Nanobody substitutions against a DUF3887 domain-containing protein

The target is a DUF3887 domain-containing protein from Gammaproteobacteria.

Target sequence: MNGNNDHRADYFGCYGQTTEDALGQLLWVVEQALMAHESGDYQALRAVITDSLAGKITPAGFQRAHETLAPELGRQVSKRLLGALNRGGNPRLLFVARYEGAQDDILISVTFSNHTYPPLIDELWIE

Starting nanobody, numbered sequentially along the chain: EVQLVESGGGLVQPGGSLRLSCAASGFTISDYTMSWVRQAPGKGLEWIGRINSDGSTRYNPSLKSLVTISRDNSKNTLYLQMNSLRAEDTATYYCARFNLRYFIGSPDTYDYWGQGTTVTVSS

Folding the sequences together gives this model.
């Protein structure tokens, strides 16, 4: 299961010829997912996640998270890419974010699946 | 074992005041952000506010003039003071422990909840 370039130097390969080009596409998808979460729009989230992740996030669970997490954190003030990891040939992006309502820095982790076009999110954590 | 037990709910007349308590056991409440959340019959959850480990508070802007969250660390107890109550404040009130360490597929904001205490505002 090993495209050598995907596993070592350029695991973003299907999304562009350079890391910068690939990140542009992946970052757009991250913004869509975060906006969907902040607005409580499950259909918008569903459009950018894999079936596997959708199976783990029920509409009711998503709504509960929106009704509690969004007020707890408030609006996002900033988000900065910390880096990217190769996770079995899939890119995982790590961000540090600051929110109006949180005293702590917040880690956001987003893993994309299979390098398929368009990119879809397979894992998303906020901690 | 972590437990949160709310008390102090009941029937109150419009314009009245009520103080709810949340007794915590199995952990020290001042080590965590603790939140109050309510759910009116047939409606979703509504965040009321929180008290952080350093004692600072934050409130739902629509409720901030009506509520005050405090705690007594020696009793390991969280409080919600509510004033000028109206029929729309009829709900089950929960205390909950905030935990941002939830991972993949678990969009829950809180790792422990109390059983809730019901407040009914009626003439």
């Amino acid at each position: 299961m090993n495209g050598n370039n995907d596993h070592r130097a350029d695991y973003f390969g299907c999304y562009g010829q350079t890391t910068e080009d690939a990140l542009g596409q992946l970052l757009w998808v991250v913004e869509q997912a975060l906006m969907a979460h902040e607005s409580g729009d499950y259909q918008a989230l569903r459009a950018v996640i894999t079936d596997s992740l959708a199976g783990k996030i029920t509409p009711a669970g998503f709504q509960r998270a929106h009704e509690t997490l969004a007020p707890e954190l408030g609006r996002q003030v900033s988000k900065r890419l910390l880096g990217a990891l190769n996770r079995g040939g899939n890119p995982r992006l790590l961000f540090v974010a600051r929110y109006e309502g949180a005293q702590d820095d917040i880690l956001i982790s987003v893993t994309f699946s299979n390098h398929t076009y368009p990119p879809l999110i397979d894992e998303l954590w906020i901690e | 074992e972590v437990q949160l037990v709310e008390s102090g709910g009941g029937l109150v007349q419009p314009g009245g005041s009520l103080r709810l308590s949340c007794a915590a056991s199995g952990f020290t409440i001042s080590d965590y952000t603790m939140s109050w959340v309510r759910q009116a019959p047939g409606k979703g959850l509504e965040w009321i506010g929180r008290i952080n480990s350093d004692g600072s508070t934050r409130y739902n802007p629509s409720l901030k003039s009506l509520v005050t969250i405090s705690r007594d660390n020696s009793k390991n107890t969280l409080y919600l003071q509510m004033n000028s109550l109206r029929a729309e404040d009829t709900a089950t009130y929960y205390c909950a422990r905030f935990n941002l360490r939830y991972f993949i597929g678990s969009p829950d904001t809180y790792d422990y909840w109390g059983q809730g205490t019901t407040v009914t505002v009626s003439s």

Every structure and binding outcome described here comes from computation, and none from experiment.

The first design puts leucine in place of Asn52 in the binder's CDR2, and the predicted effect relative to the starting nanobody is strongly negative. Asn52 only grazes target Gln103, and the variant cannot be placed reliably on the target. So light a contact does not explain so large a loss. The starting nanobody remains the incumbent, the best design so far, on which the next is built.

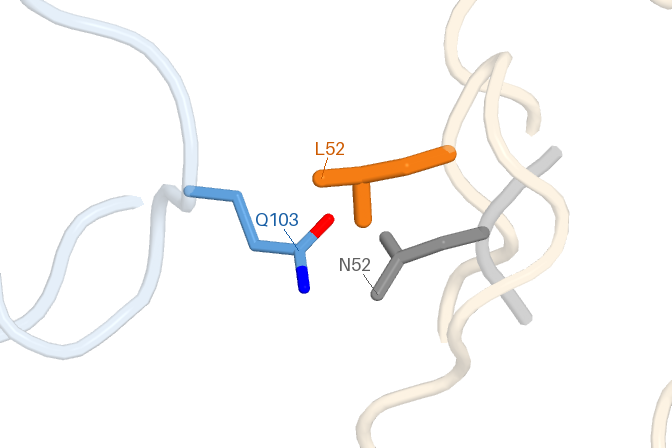
Leucine in place of Asn52 near target Gln103, with the old side chain gray, the new one orange and the target blue. Only one of the repeated predictions is pictured each time, with dashes for its possible hydrogen bonds; the text goes by what most predictions agree on, which may be fewer bonds.

Tryptophan in place of Phe98, in CDR3, is computed to be highly unfavorable. The phenylalanine ring rests against Leu69 and Glu72 in a helical part of the target, whereas the variant has no dependable binding geometry. The larger indole may not fit the space beside the helix.

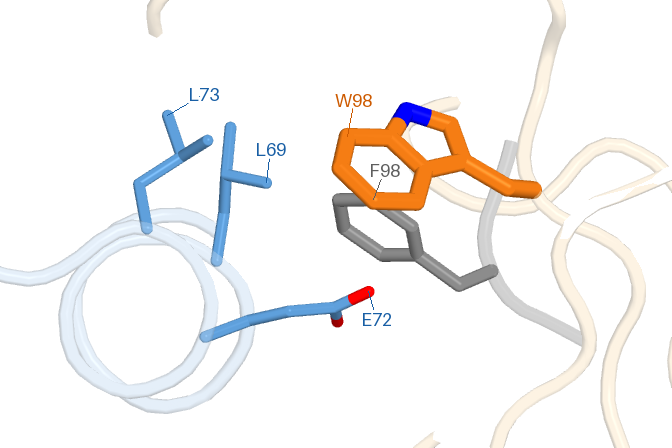
Tryptophan in place of Phe98, with target Leu69, Glu72 and Leu73.

With glycine in place of Leu100, also in CDR3, the predicted effect is large and negative. Leucine lies against target Leu73, Ile106 and Glu127, and without it the modelled complex is uncertain. Glycine removes that nonpolar surface and loosens the backbone, either of which could account for the loss.

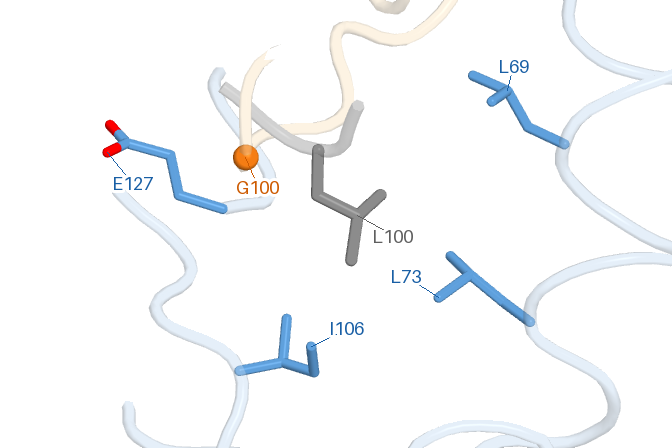
Glycine in place of Leu100, with target Leu69, Leu73, Ile106 and Glu127.

Arginine in place of Ser35, in CDR1, has a strongly negative predicted effect. The serine hydroxyl forms a hydrogen bond with target Glu72, while the variant yields no trustworthy complex. Arginine could in principle pair with glutamate, but it is probably too long for a site where serine already reaches its partner.

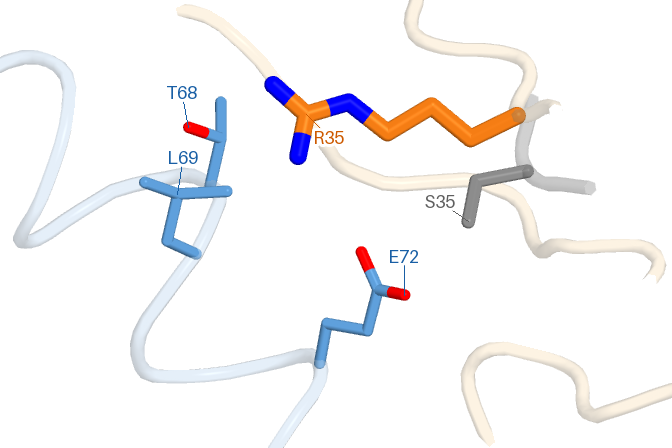
Arginine in place of Ser35, with target Thr68, Leu69 and Glu72.

Lysine in place of Phe98 is computed to be unfavorable. It keeps the contact with target Glu72 and adds a salt bridge to it, but gives up target Leu69. Binder Ser35, Trp47 and Arg50 also lose hydrogen bonds to Glu72, although binder Val37 and Ile104 gain contact with target Thr68 and Ile126, respectively. The new charge pair appears to disturb an existing polar network while sacrificing nonpolar packing. The starting nanobody is still the incumbent.

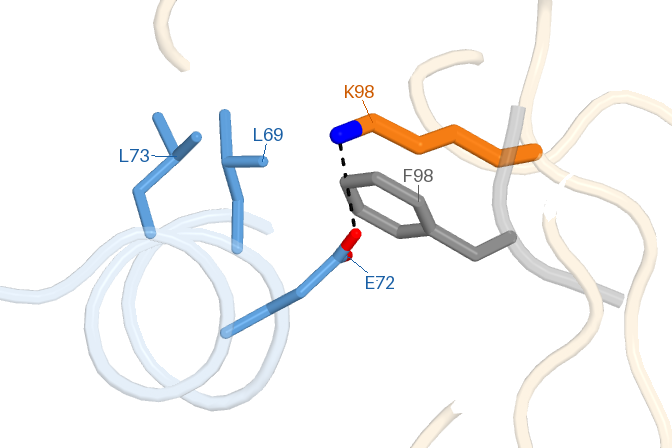
Lysine in place of Phe98, with target Leu69, Glu72 and Leu73.

For glutamine in place of Phe103, in the binder's CDR3, the predicted effect is positive. Both side chains lie against Trp125 on a target strand, so the contacts do not explain the gain. One possibility is that a partly exposed position suits an amide, which can rest on the indole while remaining hydrated. This design becomes the incumbent.

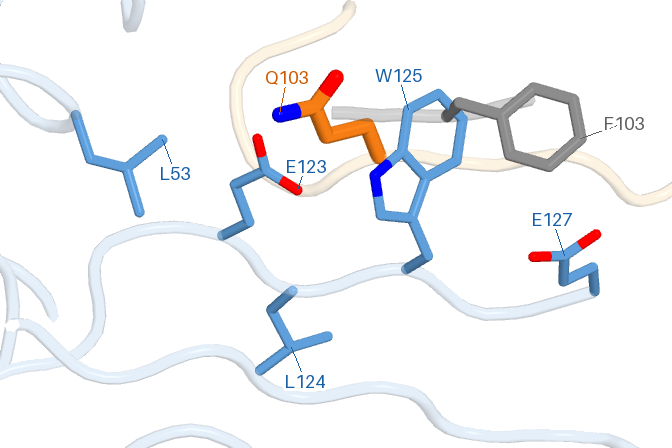
Glutamine in place of binder Phe103, with target Leu53, Leu124 and Trp125.

Glycine in place of Leu100, now made in the new incumbent, is computed to be highly unfavorable. Here leucine contacts target Ile106, Ile126 and Glu127, and the glycine variant again cannot be positioned with confidence. The repeated result suggests that the loop needs the bulk or the backbone restraint of a side chain at this position.

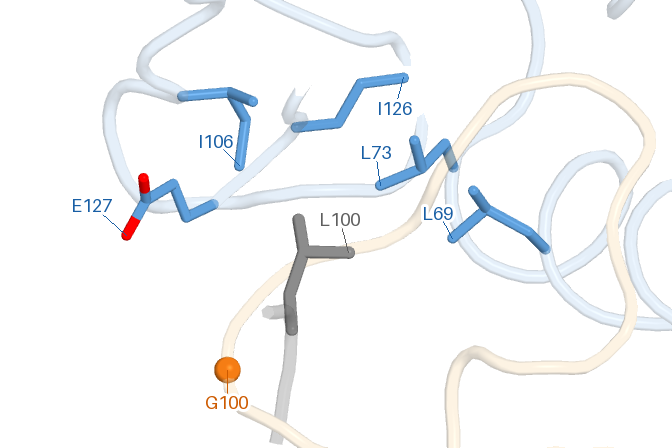
Glycine in place of Leu100, overlaid on the earlier design's pose, with target Ile106, Ile126 and Glu127.

Serine in place of Tyr102, in CDR3, is computed to be roughly neutral. Tyrosine forms a hydrogen bond with target His37 and fits against His37, Ala65, Leu69 and Ile126. Serine loses these contacts but preserves the position's backbone hydrogen bond with target Ile126. Meanwhile, binder Arg101 gains packing against target Glu127, and binder Gln103 gains a hydrogen bond to target Trp125. These gains may offset the missing ring, or the backbone pairing may matter more than the ring does. The incumbent keeps tyrosine.

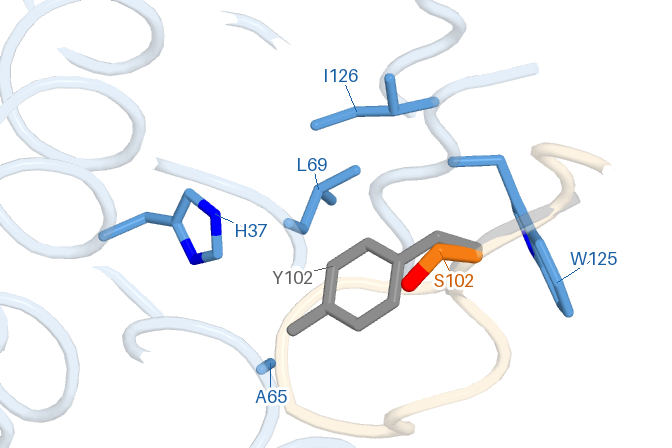
Serine in place of Tyr102, with target His37, Ala65, Leu69 and Ile126.

Tyrosine in place of Arg101, the adjacent CDR3 residue, has a large negative predicted effect. Arginine lies along target Trp125 and forms a salt bridge with target Glu127. No reliable arrangement emerges for the variant. Tyrosine could offer a surface to the tryptophan but has no positive charge for the glutamate, a likely reason for the loss.

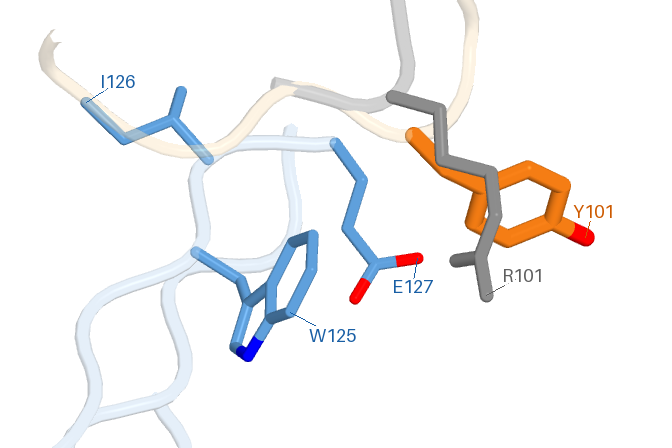
Tyrosine in place of Arg101, with target Trp125, Ile126 and Glu127.

Aspartate in place of Pro107, further along CDR3, is computed to be favorable. Proline only brushes target Gly61 and Arg64, whereas aspartate settles against Arg64 and makes a backbone hydrogen bond with target Ala65. Replacing proline frees a backbone amide, and a negative charge suits the nearby arginine, so both may contribute. The gain comes even though binder Thr109 loses its contacts with target Thr68 and its hydrogen bond to the Leu69 backbone in this model. The design becomes the incumbent, carrying Gln103 and Asp107.

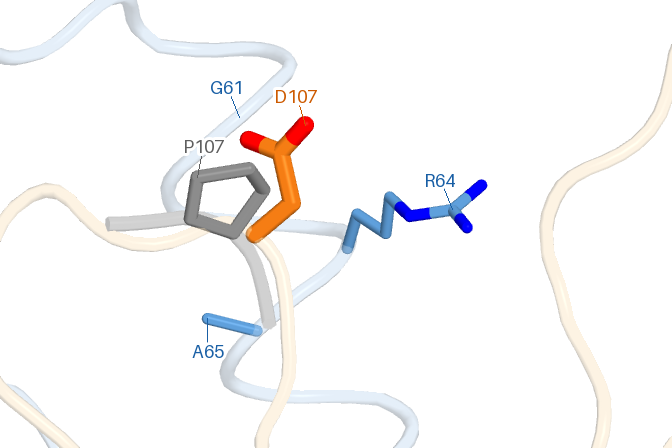
Aspartate in place of Pro107, with target Gly61, Arg64 and Ala65.

With valine in place of Leu100, the predicted effect is negative. Leucine reaches target Leu73, Ile106, Ile126 and Glu127, while the shorter valine only skims the last two. Binder Tyr102 also loses its hold on target His37 and Ala65. New contacts from binder Phe98, Arg101 and Gln103 to target Leu69, Glu127 and Leu124, respectively, do not make up the difference. Nonpolar character alone seems insufficient without leucine's reach or shape, and leucine stays.

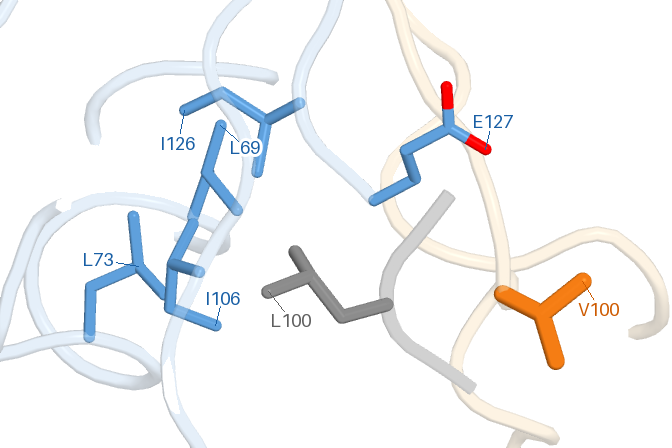
Valine in place of Leu100, with target Leu73, Ile106, Ile126 and Glu127.

Isoleucine in place of Tyr102 has a positive predicted effect. It gives up the tyrosine's contacts with target His37 and Ala65, fits against Leu69 and Ile126, and keeps the backbone hydrogen bond with Ile126. Binder Leu45, Phe98 and Arg101 gain packing against target Glu67, Leu69 and Glu127, respectively, while binder Leu100 loses it with target Leu73, Ile106 and Ile126. A compact aliphatic group may match this nonpolar patch better than a long phenol, while supplying packing that serine cannot. Ile102 joins Gln103 and Asp107 in the incumbent.

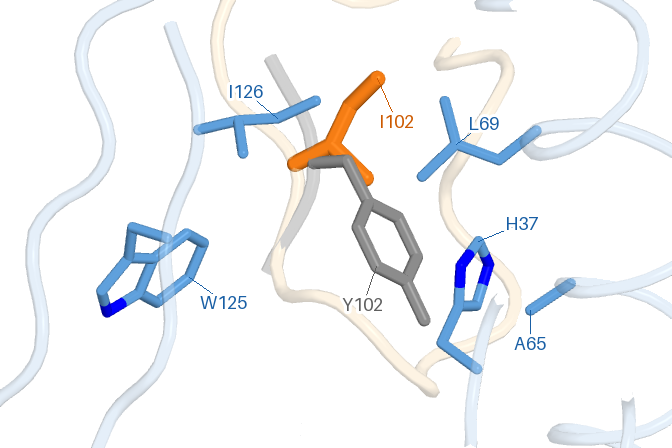
Isoleucine in place of Tyr102, with target His37, Ala65, Leu69 and Ile126.

Asparagine in place of Thr109, in CDR3, is computed to be highly unfavorable. In the current incumbent, threonine once more sits against target Thr68 and Leu69, with hydrogen bonds to Thr68 and the Leu69 backbone. Asparagine retains only the Thr68 hydrogen bond and the Leu69 packing. Binder Arg50 also trades its salt bridge with target Glu72 for simple contact, and binder Leu45 loses packing against target Glu67. Threonine's short, branched shape may help seat the nanobody along the helix, and it is retained.

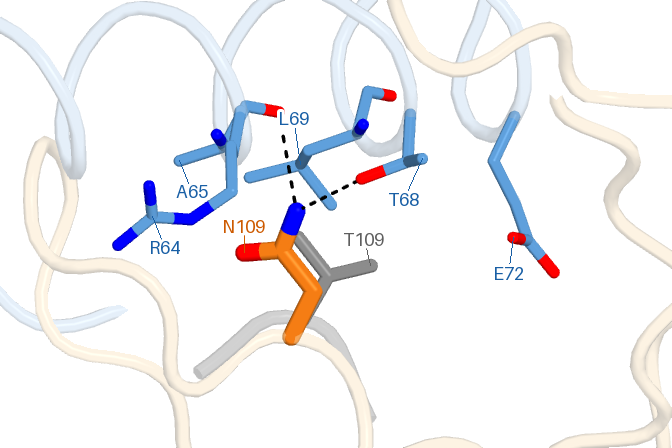
Asparagine in place of Thr109, with target Thr68, Leu69 and Glu72.

For histidine in place of Asp54, in CDR2, the predicted effect is about neutral. The aspartate's hydrogen bond to target Gln103 gives way to a glancing contact. Binder Arg50 now rests against target Glu72 but loses its salt bridge and its hydrogen bond to that residue's backbone. These bonds seem dispensable here, which suggests that the lost salt bridge alone does not explain the preceding result. The incumbent is unchanged.

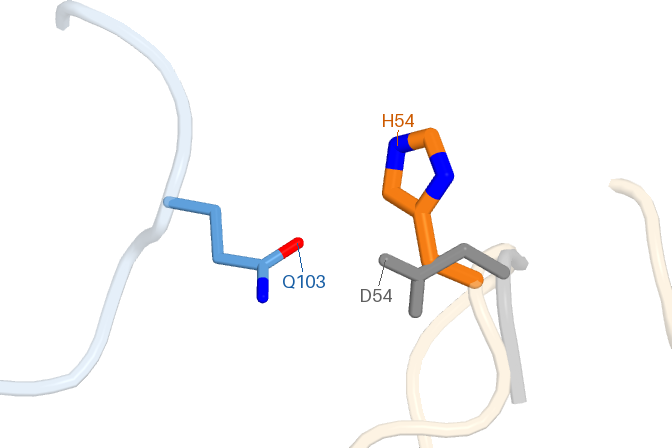
Histidine in place of Asp54, with target Gln103.

Aspartate in place of Ser35 has a strongly negative predicted effect. Serine donates a hydrogen bond to target Glu72, and the variant has no credible placement on the target. A carboxylate here would probably repel the glutamate. Together with the arginine result, this points to a preference for a small, neutral hydrogen bond donor.

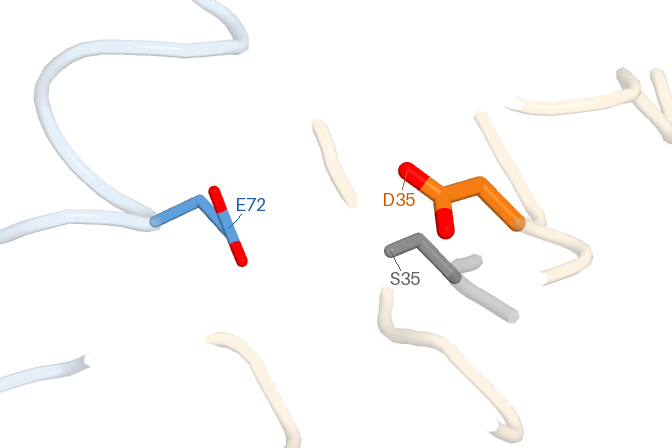
Aspartate in place of Ser35, with target Glu72.

The best design overall carries isoleucine in place of Tyr102, glutamine in place of Phe103 and aspartate in place of Pro107. Together, these substitutions are computed to be highly favorable relative to the start, and the interface is predicted with confidence.

Final nanobody: EVQLVESGGGLVQPGGSLRLSCAASGFTISDYTMSWVRQAPGKGLEWIGRINSDGSTRYNPSLKSLVTISRDNSKNTLYLQMNSLRAEDTATYYCARFNLRIQIGSDDTYDYWGQGTTVTVSS

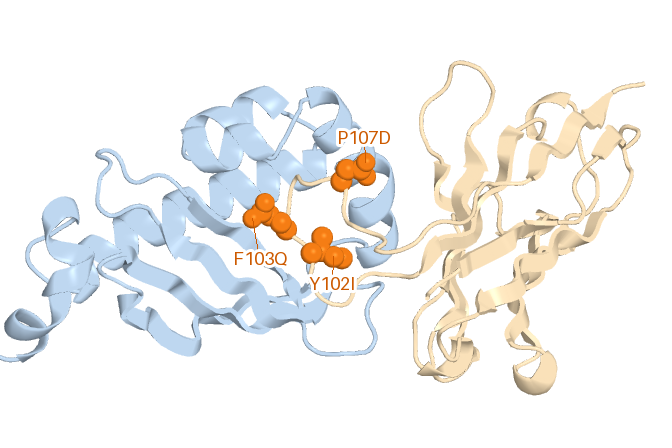
The final complex, with the target pale blue, the binder pale orange and the side chains that differ from the start as orange spheres.

The predictions favor a binder that engages both the target's helical surface around Thr68, Leu69 and Glu72 and its strand from Leu124 to Glu127. On the helical side, binder Ser35, Trp47, Arg50 and Tyr110 surround Glu72 with polar contacts, although only Ser35 of these is varied. The preferred residues are a small neutral donor at binder position 35, phenylalanine at 98, threonine at 109 and aspartate at 107, which forms a salt bridge with target Arg64 in the final model.

Along the strand, the predictions favor backbone pairing through binder positions 102 and 104, arginine at 101 for target Glu127, a compact nonpolar side chain at 102 and glutamine at 103 against target Trp125. Leucine is preferred at 100, though it is tested only before Ile102 is introduced and is not among the final contacts. Position 54 tolerates histidine. The predictions disfavor either charge at 35, tryptophan or lysine at 98, a shorter side chain at 100, tyrosine at 101, asparagine at 109 and, for reasons the contacts leave open, leucine at 52.